Researcher: The target is 2'-5' RNA ligase, with this sequence: MSIESRFTLGVVIPVPVPHRETLRAWREEYGGESTAPIAPHITLVSGSYLHSWEKAAAQVRQVAGSTHCFTVQLGAARTFRPASEVVYLPLLSGAEECWKLHRELLSDALRHESEFAYHPHLTIAQNVPAAQLDAAQADLKDVQITFEVESIELFDTRSGQWNFSERISLQS

The starting minibinder is: SMTPREKFVEATYQDMFSLFDLLLAALTSGDEAAEKKAREQLTIAQSKLTEEEQKEFKKLAFEGYQLP

Computed backbone of the complex, before any changes:
Amino acid sequence: MSIESRFTLGVVIPVPVPHRETLRAWREEYGGESTAPIAPHITLVSGSYLHSWEKAAAQVRQVAGSTHCFTVQLGAARTFRPASEVVYLPLLSGAEECWKLHRELLSDALRHESEFAYHPHLTIAQNVPAAQLDAAQADLKDVQITFEVESIELFDTRSGQWNFSERISLQS
Amino acid sequence: SMTPREKFVEATYQDMFSLFDLLLAALTSGDEAAEKKAREQLTIAQSKLTEEEQKEFKKLAFEGYQLP
Repeated sequence: MSIESRFTLGVVIPVPVPHRETLRAWREEYGGESTAPIAPHITLVSGSYLHSWEKAAAQVRQVAGSTHCFTVQLGAARTFRPASEVVYLPLLSGAEECWKLHRELLSDALRHESEFAYHPHLTIAQNVPAAQLDAAQADLKDVQITFEVESIELFDTRSGQWNFSERISLQS
Repeated sequence: SMTPREKFVEATYQDMFSLFDLLLAALTSGDEAAEKKAREQLTIAQSKLTEEEQKEFKKLAFEGYQLP
């Protein structure tokens, strides 16, 4: 039996308390099995190290150490349907900062594994029946959540599961 | 060598990947007209596929490219 995966790491923005628990509850209510076990986050990189884990982690720490804290505001639920069966919260502010982080994290140490343009968002529900996606979108049409981004987190995904590795403070 | 159906499905998947990128760009820029057009074109493209082919496209679009 052979299992191949291109994904070895993830870099995310975590959502702090108290909004973390609100978003966790929504992800549990509307999300599928793939969303519920993972804490609410905005993905910066979903991809692979190019040489070694240690070099990739060092790049992540370096970028975090040179990035000031910033504000994110999440808005009303949207969907990637019919291309992808996803309902998500878009960034009303903070998207440019996410784009900058995404680009600075990409280097000869790590890459993002996607054929699509980077689009920062917070996933609420994915790969569940259409009626459940519809319910999520309708119920969350008036969301407005604001938080300060003070850290990013590195996850080891080599096993196929999201294993927390470290939390790295941004520059205050 | 690929059959005519397989060639058609591959070309349709490529069109749908390009349309997904257009949707993402429209969502980023807040261009409502472009968003509507991209979704309509995606719906048209997927209507050319069987249910099994549509499910495979959605799997390819999702599993390889975003964190859950």

Modeller: All the structures and binding effects discussed here are computed, not measured.

Researcher: In the binder, T28 grazes the target's H119, and L42 rests on P82 and A83. Binder R39 lies against P82 and hydrogen-bonds to the backbone of T79 and R81, near the like-charged R78. True or false: T28V, R39Y and L42H would favor binding.

Modeller: False; they are predicted to disfavor it strongly. No reliable bound arrangement emerges. Losing the arginine's hydrogen bonds and putting polar histidine on a nonpolar patch may outweigh any relief of charge repulsion.

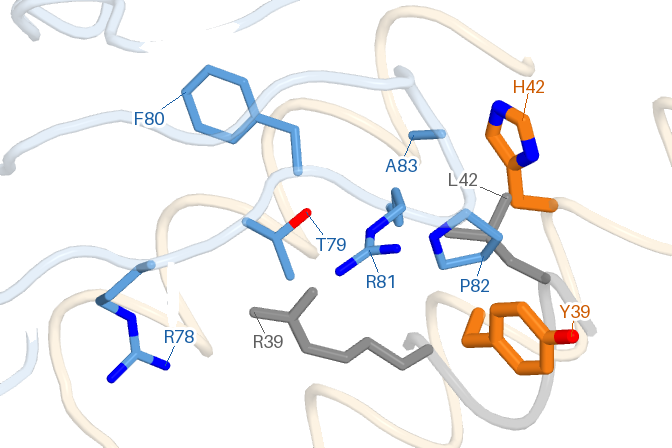
R39Y and L42H near target residues R78 to A83, with old side chains gray, new ones orange and target residues blue. The close-ups each come from a single predicted structure, whose polar contacts are dashed; the text follows the consensus of the predictions, so the two can differ.

Researcher: Binder L24 touches the target's F80, F116 and H119, E35 forms a salt bridge with R78, and Y65 lies on S114 and E115. How do L24Y, E35K and Y65K look for binding?

Modeller: Poor; predicted binding deteriorates sharply, and the binder's placement becomes uncertain. E35K could turn attraction to the target's R78 into repulsion, though the other mutations may also hurt.

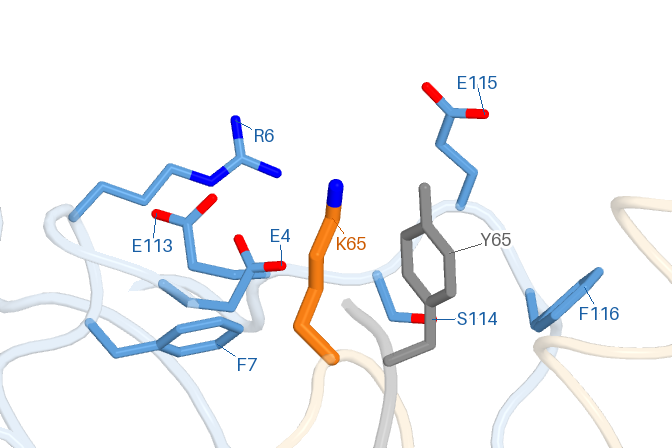
Y65K with target residues including S114, E115 and F116.

Researcher: Binder F20 sits against the target's F80, A83 and F116, while L23 skims F80 and R81. Are F20L and L23K likely to strengthen binding?

Modeller: No, they are expected to weaken it greatly. There is no dependable structure to inspect, but leucine may cover less of the hydrophobic patch, and lysine would bring positive charge near the target's R81.

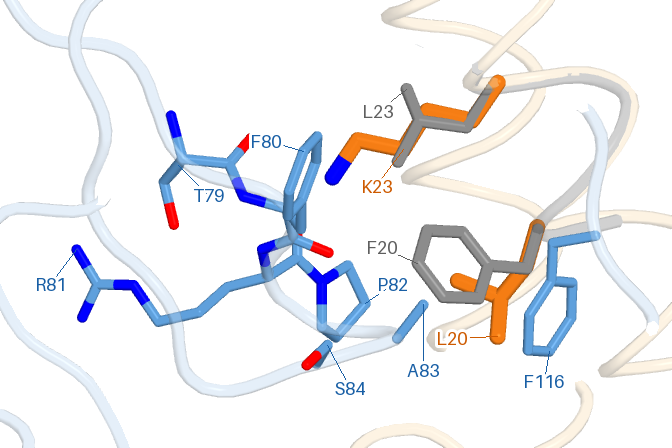
F20L and L23K overlaid on the earlier pose, with target residues T79 to S84 and F116.

Researcher: True or false: pairing L23K with Y65E would favor binding. That replaces the leucine skimming the target's F80 and R81 and the tyrosine lying on its S114 and E115.

Modeller: False; computed binding is far worse, with no trustworthy placement. Glutamate gives up aromatic packing and might repel the target's E115. L23K features in two large losses, but neither isolates it.

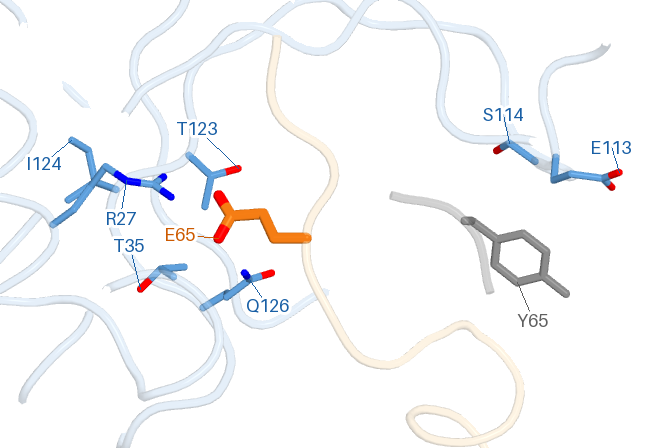
Y65E overlaid on the earlier pose, with target residues including E113, S114 and Q126.

Researcher: Binder A61 touches the target's F116, which F20 also contacts along with F80 and A83. How do F20I and A61F look?

Modeller: Unremarkable, with predicted binding about unchanged, so the starting design remains the current lead. I20 keeps the target's A83 and F116 but loses F80, and F61 packs against F116. Binder Q46 gains a hydrogen bond to the target's P82 backbone. Gains and losses may cancel.

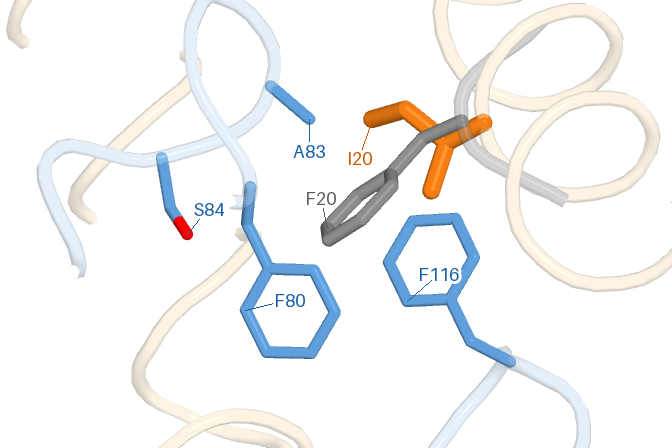
F20I with target residues F80, A83, S84 and F116.

Researcher: Binder T28, F62 and G64 only brush the target's H119, S84 and F7, respectively. Are T28S, F62H and G64N likely to strengthen binding?

Modeller: Yes, the predicted gain is large, and all three enter the current lead. S28 hydrogen-bonds to the target's H119, and H62 to Q126. N64 rests on the target's F116 and bonds to S114 through its own backbone. The binder shifts: its F20, L24 and A61 leave F116, while its Q66 bonds to the target's S46 backbone and its L67 reaches F80 and H121. Matching polar groups to polar partners probably helps, though no single mutation can take the credit.

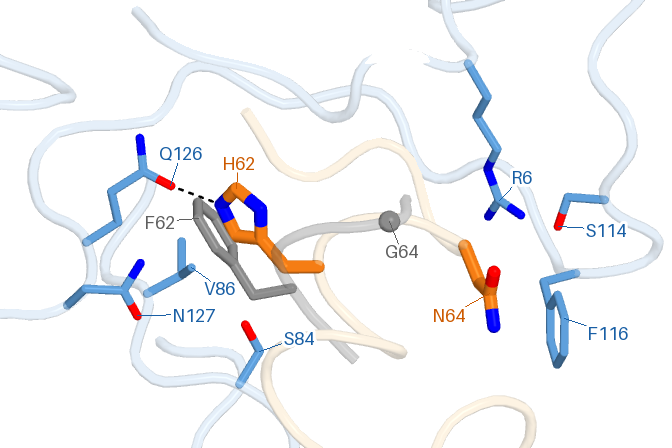
F62H and G64N with target residues including S84, S114, F116 and Q126.

Researcher: Binder K58 forms a salt bridge with the target's E85, and Y65 now lies on F116 and A117. True or false: relative to the current lead, K58R and Y65R would favor binding.

Modeller: False; they are predicted to disfavor it heavily. R58 preserves the salt bridge and R65 touches the target's F80 and F116, but binder L67 loses F80 and its backbone bonds to H121 and T123. That loosened tail may account for the drop.

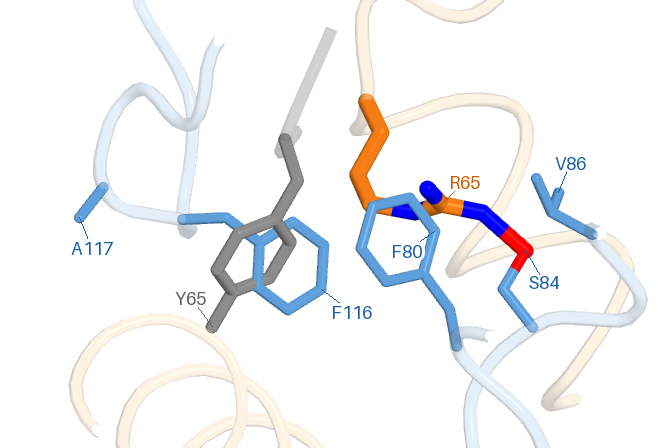
Y65R with target residues including F80, F116 and A117.

Researcher: Binder L23 lightly touches the target's F80 and R81, and L42 covers P82 and A83. How do L23P and L42A look?

Modeller: Poor; modelled binding falls steeply, and no convincing complex forms. Proline probably disrupts the binder's first helix, while alanine may be too short to cover the target's P82 and A83.

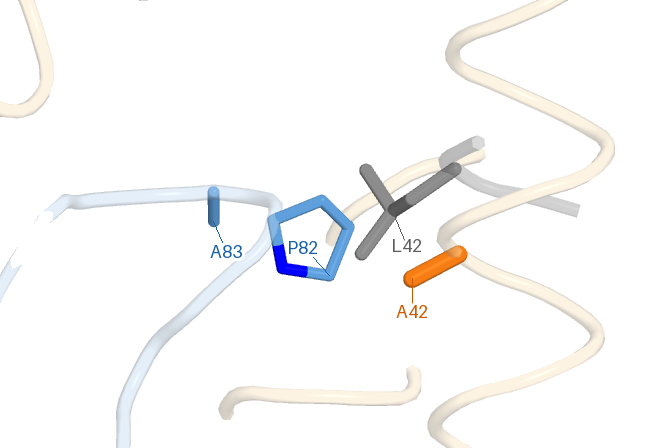
L42A with target residues P82 and A83.

Researcher: Binder Q46 just reaches the target's P82, and the terminal P68 bonds through its backbone to T43. Are Q46M and P68H likely to strengthen binding?

Modeller: Yes, predicted binding improves, and both join the current lead. H68 packs against the target's W162, hydrogen-bonds to S46 and bonds through its backbone to H41, although binder L67 gives up its bonds to H121 and T123. M46 only grazes the target's P82 and A83. Histidine's polar ring seems to suit this mixed surface, but the two effects are not separated.

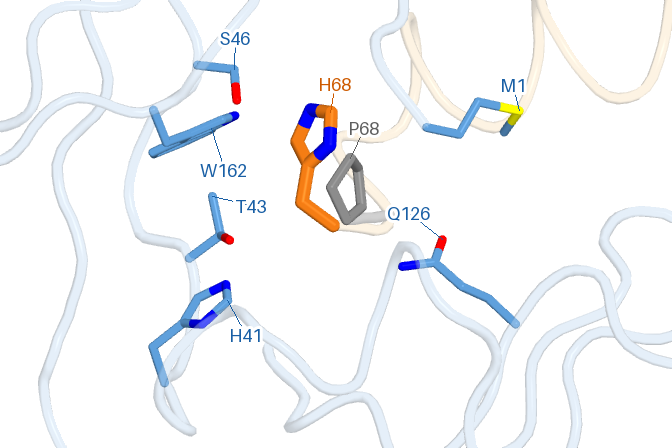
P68H with target residues including H41, T43, S46 and W162.

Researcher: Binder F20 contacts the target's F80 and A83, L24 contacts F80 and H119, and E63 has no stable partner. True or false: F20R, L24Y and E63H would favor binding.

Modeller: False; the prediction is much worse. The binder shifts, leaving R20 on the target's A83 and F116, Y24 on F80 alone and H63 on M1. Binder L42 loses A83, and Q66 loses its bond to S46. Added charge and bulk probably fit badly around the target's hydrophobic F80.

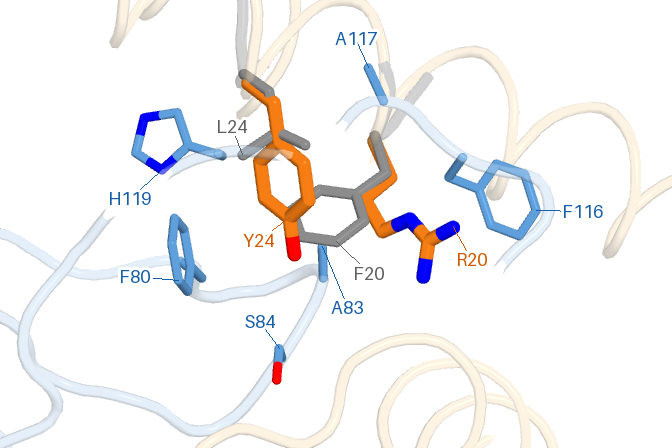
L24Y and F20R with target residues including F80, A83, F116 and H119.

Researcher: Binder F57 leans on the target's A83, and L67 on F80. How do F57L and L67K look for binding?

Modeller: Poor; computed binding deteriorates greatly. Neither new residue holds a contact, and as the binder moves, its S28 and Q66 lose their hydrogen bonds to the target's H119 and S46. The original hydrophobic contacts may keep those polar groups aligned.

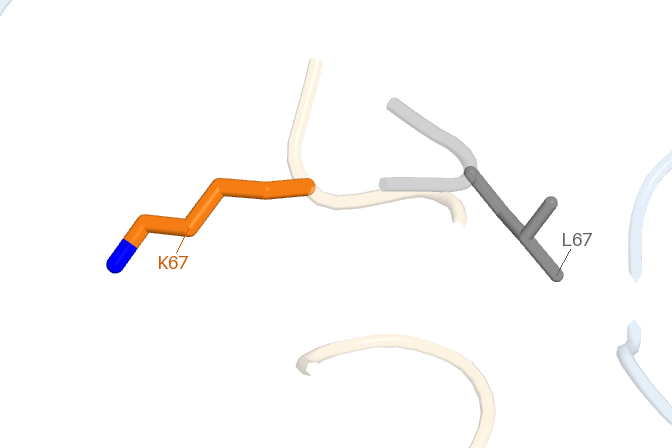
L67K with the old binder overlaid on the new pose and no target residue close enough to draw.

Researcher: Binder M46 skims the target's P82 and A83, and N64 rests on F116. Are M46L and N64L likely to strengthen binding?

Modeller: No, they are predicted to be about neutral, so neither is kept. L46 packs against the target's P82, while L64 retains F116 and bonds through its backbone to H112. Asparagine's amide therefore seems dispensable, at least in this pairing.

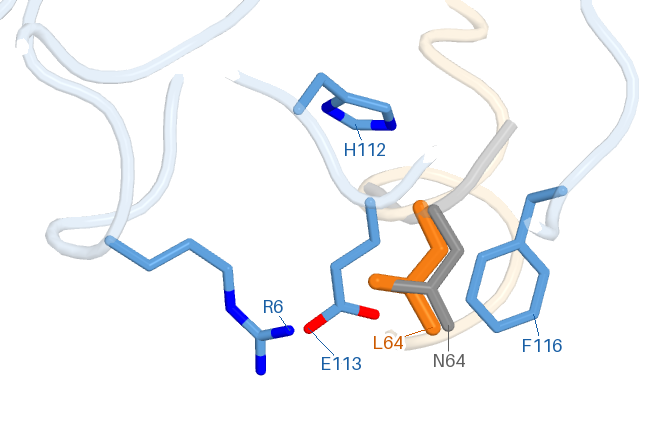
N64L with target residues R6, H112, E113 and F116.

Researcher: Binder F17 touches the target's F116, R39 holds P82 and the backbone of T79 and R81, and K58 pairs with E85. True or false: F17I, R39S and K58G would favor binding.

Modeller: False; a large loss is predicted. I17 still reaches the target's F116, but S39 and G58 make only glancing contact. The missing hydrogen bonds and salt bridge are plausible causes, and glycine may also destabilize the binder's third helix.

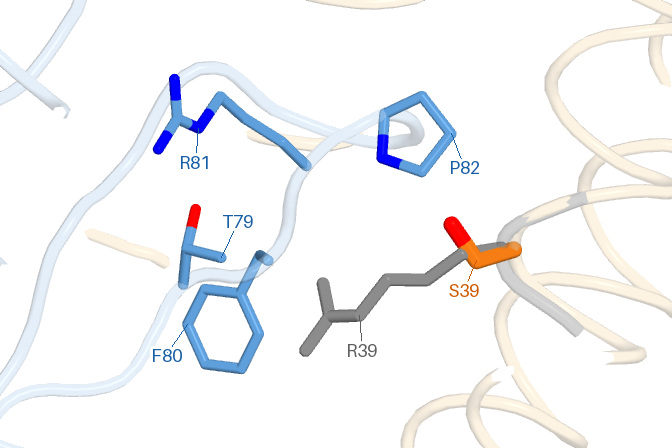
R39S with target residues T79, F80, R81 and P82.

Researcher: Binder E63 lacks a steady contact, N64 touches the target's F116, and H68 engages H41, S46 and W162. How do E63K, N64K and H68P look?

Modeller: Poor; predicted binding declines. K63 brushes the target's E4 and K64 keeps F116, but P68 trades the histidine's contacts for a backbone bond to T43. That fits the earlier gain when histidine arrives, although the lysines may contribute.

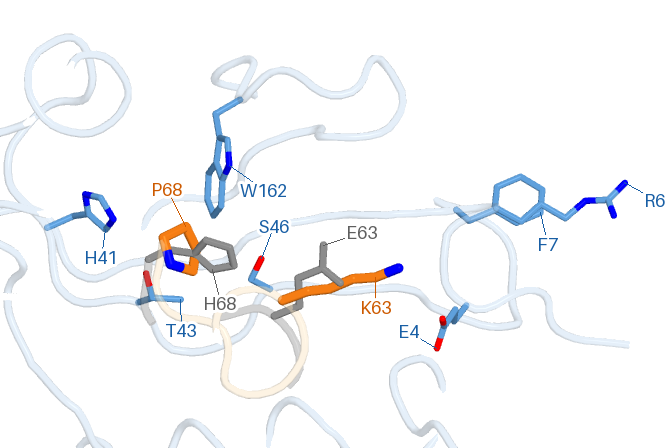
H68P and E63K with target residues including E4, H41, T43, S46 and W162.

Researcher: Binder L24 sits against the target's F80 and H119, while E63 remains unpartnered. Are L24F and E63M likely to strengthen binding?

Modeller: No, they are expected to weaken it. F24 keeps both target contacts and adds A117, and M63 reaches the target's I3 and F7. The contacts do not explain the decline.

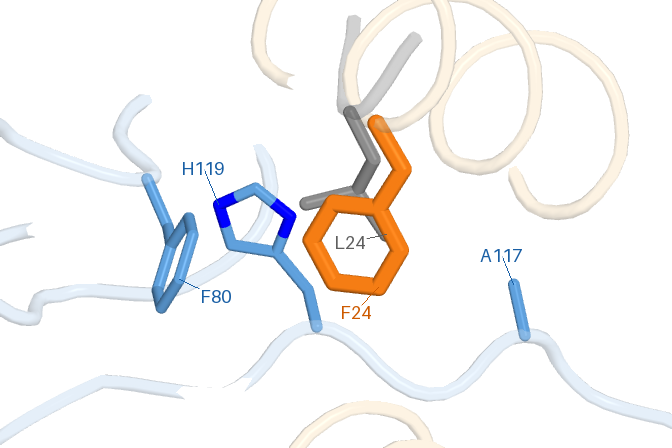
L24F with target residues F80, A117 and H119.

Researcher: True or false: E63K with H68F would favor binding. That replaces the unpartnered glutamate and the histidine engaging the target's H41, S46 and W162.

Modeller: False; modelled binding is essentially unaffected, and the current lead stays. K63 touches the target's F7 and bonds to the E4 backbone. F68 lies against the target's F7 and S46, with a backbone bond to T123. These contacts may make up for the histidine's.

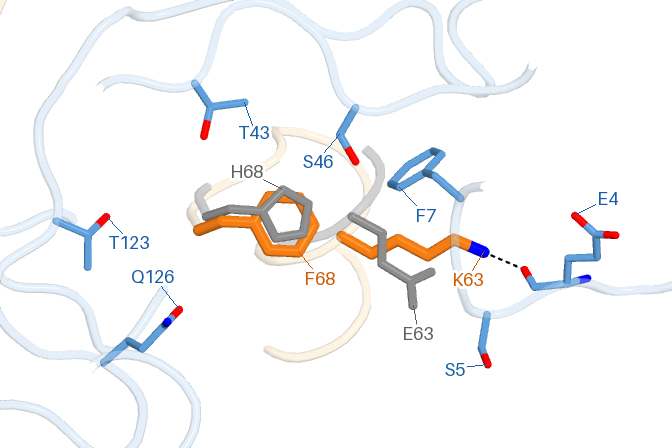
H68F and E63K with target residues including E4, F7, S46 and T123.

Researcher: Binder D15 and S47 make no lasting target contact, unlike H68 at H41, S46 and W162. How do D15E, S47G and H68F look?

Modeller: Unremarkable, with predicted binding about level, so none is carried forward. E15 and G47 stay unengaged, while F68 keeps the target's W162 and bonds through its backbone to T43. This again suggests that another aromatic ring can stand in for histidine.

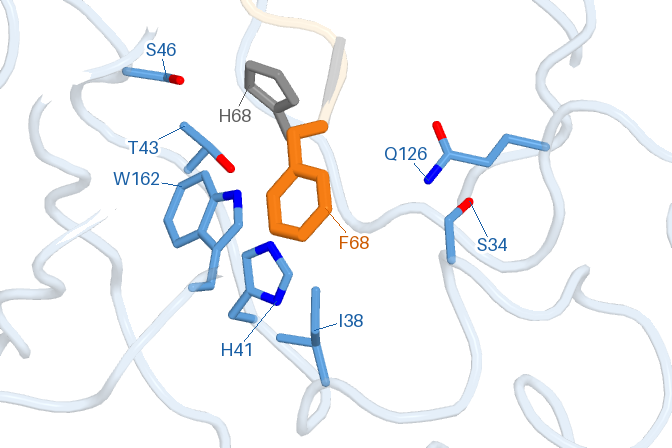
H68F with target residues including H41, T43, S46 and W162.

Researcher: Binder F57, N64 and L67 rest on the target's A83, F116 and F80, respectively. Are F57L, N64T and L67S likely to strengthen binding?

Modeller: No, they are predicted to weaken it greatly. T64 keeps the target's F116, but L57 loses contact and S67 moves to S46 and W162. In the shifted binder, S28 and Q66 lose their hydrogen bonds and H68 leaves the target's W162. Both rounds that make position 67 polar also include F57L, so either change could be responsible.

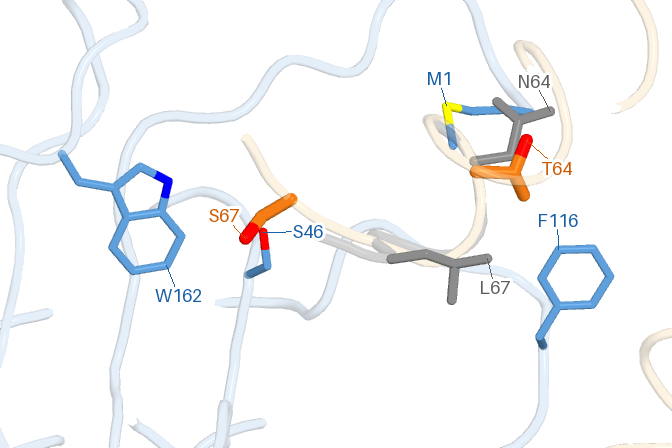
L67S and N64T with the old binder overlaid on the new pose, beside target residues M1, S46, F116 and W162.

Researcher: Which design comes out best overall?

Modeller: The one carrying T28S, Q46M, F62H, G64N and P68H, which is predicted to bind far better than the start: SMTPREKFVEATYQDMFSLFDLLLAALSSGDEAAEKKAREQLTIAMSKLTEEEQKEFKKLAHENYQLH

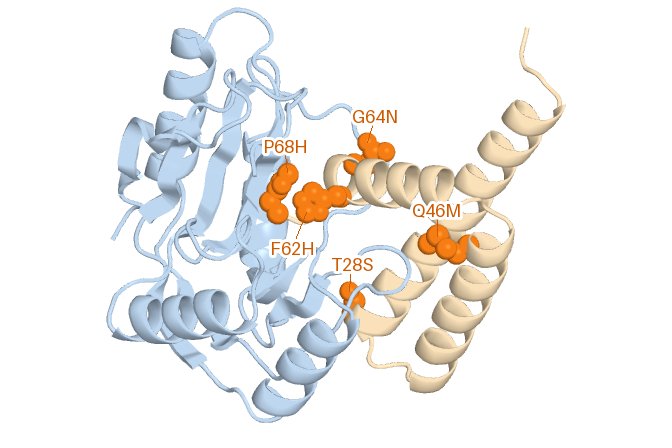
The whole final complex, with the target pale blue, the binder pale orange and side chains that differ from the start as orange spheres.

Researcher: What does this target want from a binder?

Modeller: The predictions favor hydrophobic cover for the target's F80, P82, A83 and F116, supplied by binder F17, F20, L24, L27, L42, F57, Y65 and L67. Around that patch they favor matched polar groups. Binder E35 and K58 pair with the target's R78 and E85, and the long R39 reaches the backbone of T79 and R81. Binder S28, H62 and Q66 hydrogen-bond to the target's H119, Q126 and S46 backbone. Binder position 64 accepts asparagine or leucine against F116, and position 68 suits histidine or phenylalanine near S46 and W162.

Because the mutations come in groups, the warnings are inferences. The predictions favor keeping charge away from binder positions 20, 23, 65 and 67, aromatic rings away from 24, and proline out of the first helix. They also argue against reversing the charge at 35 or shortening the side chains at 39, 42, 57 and 58.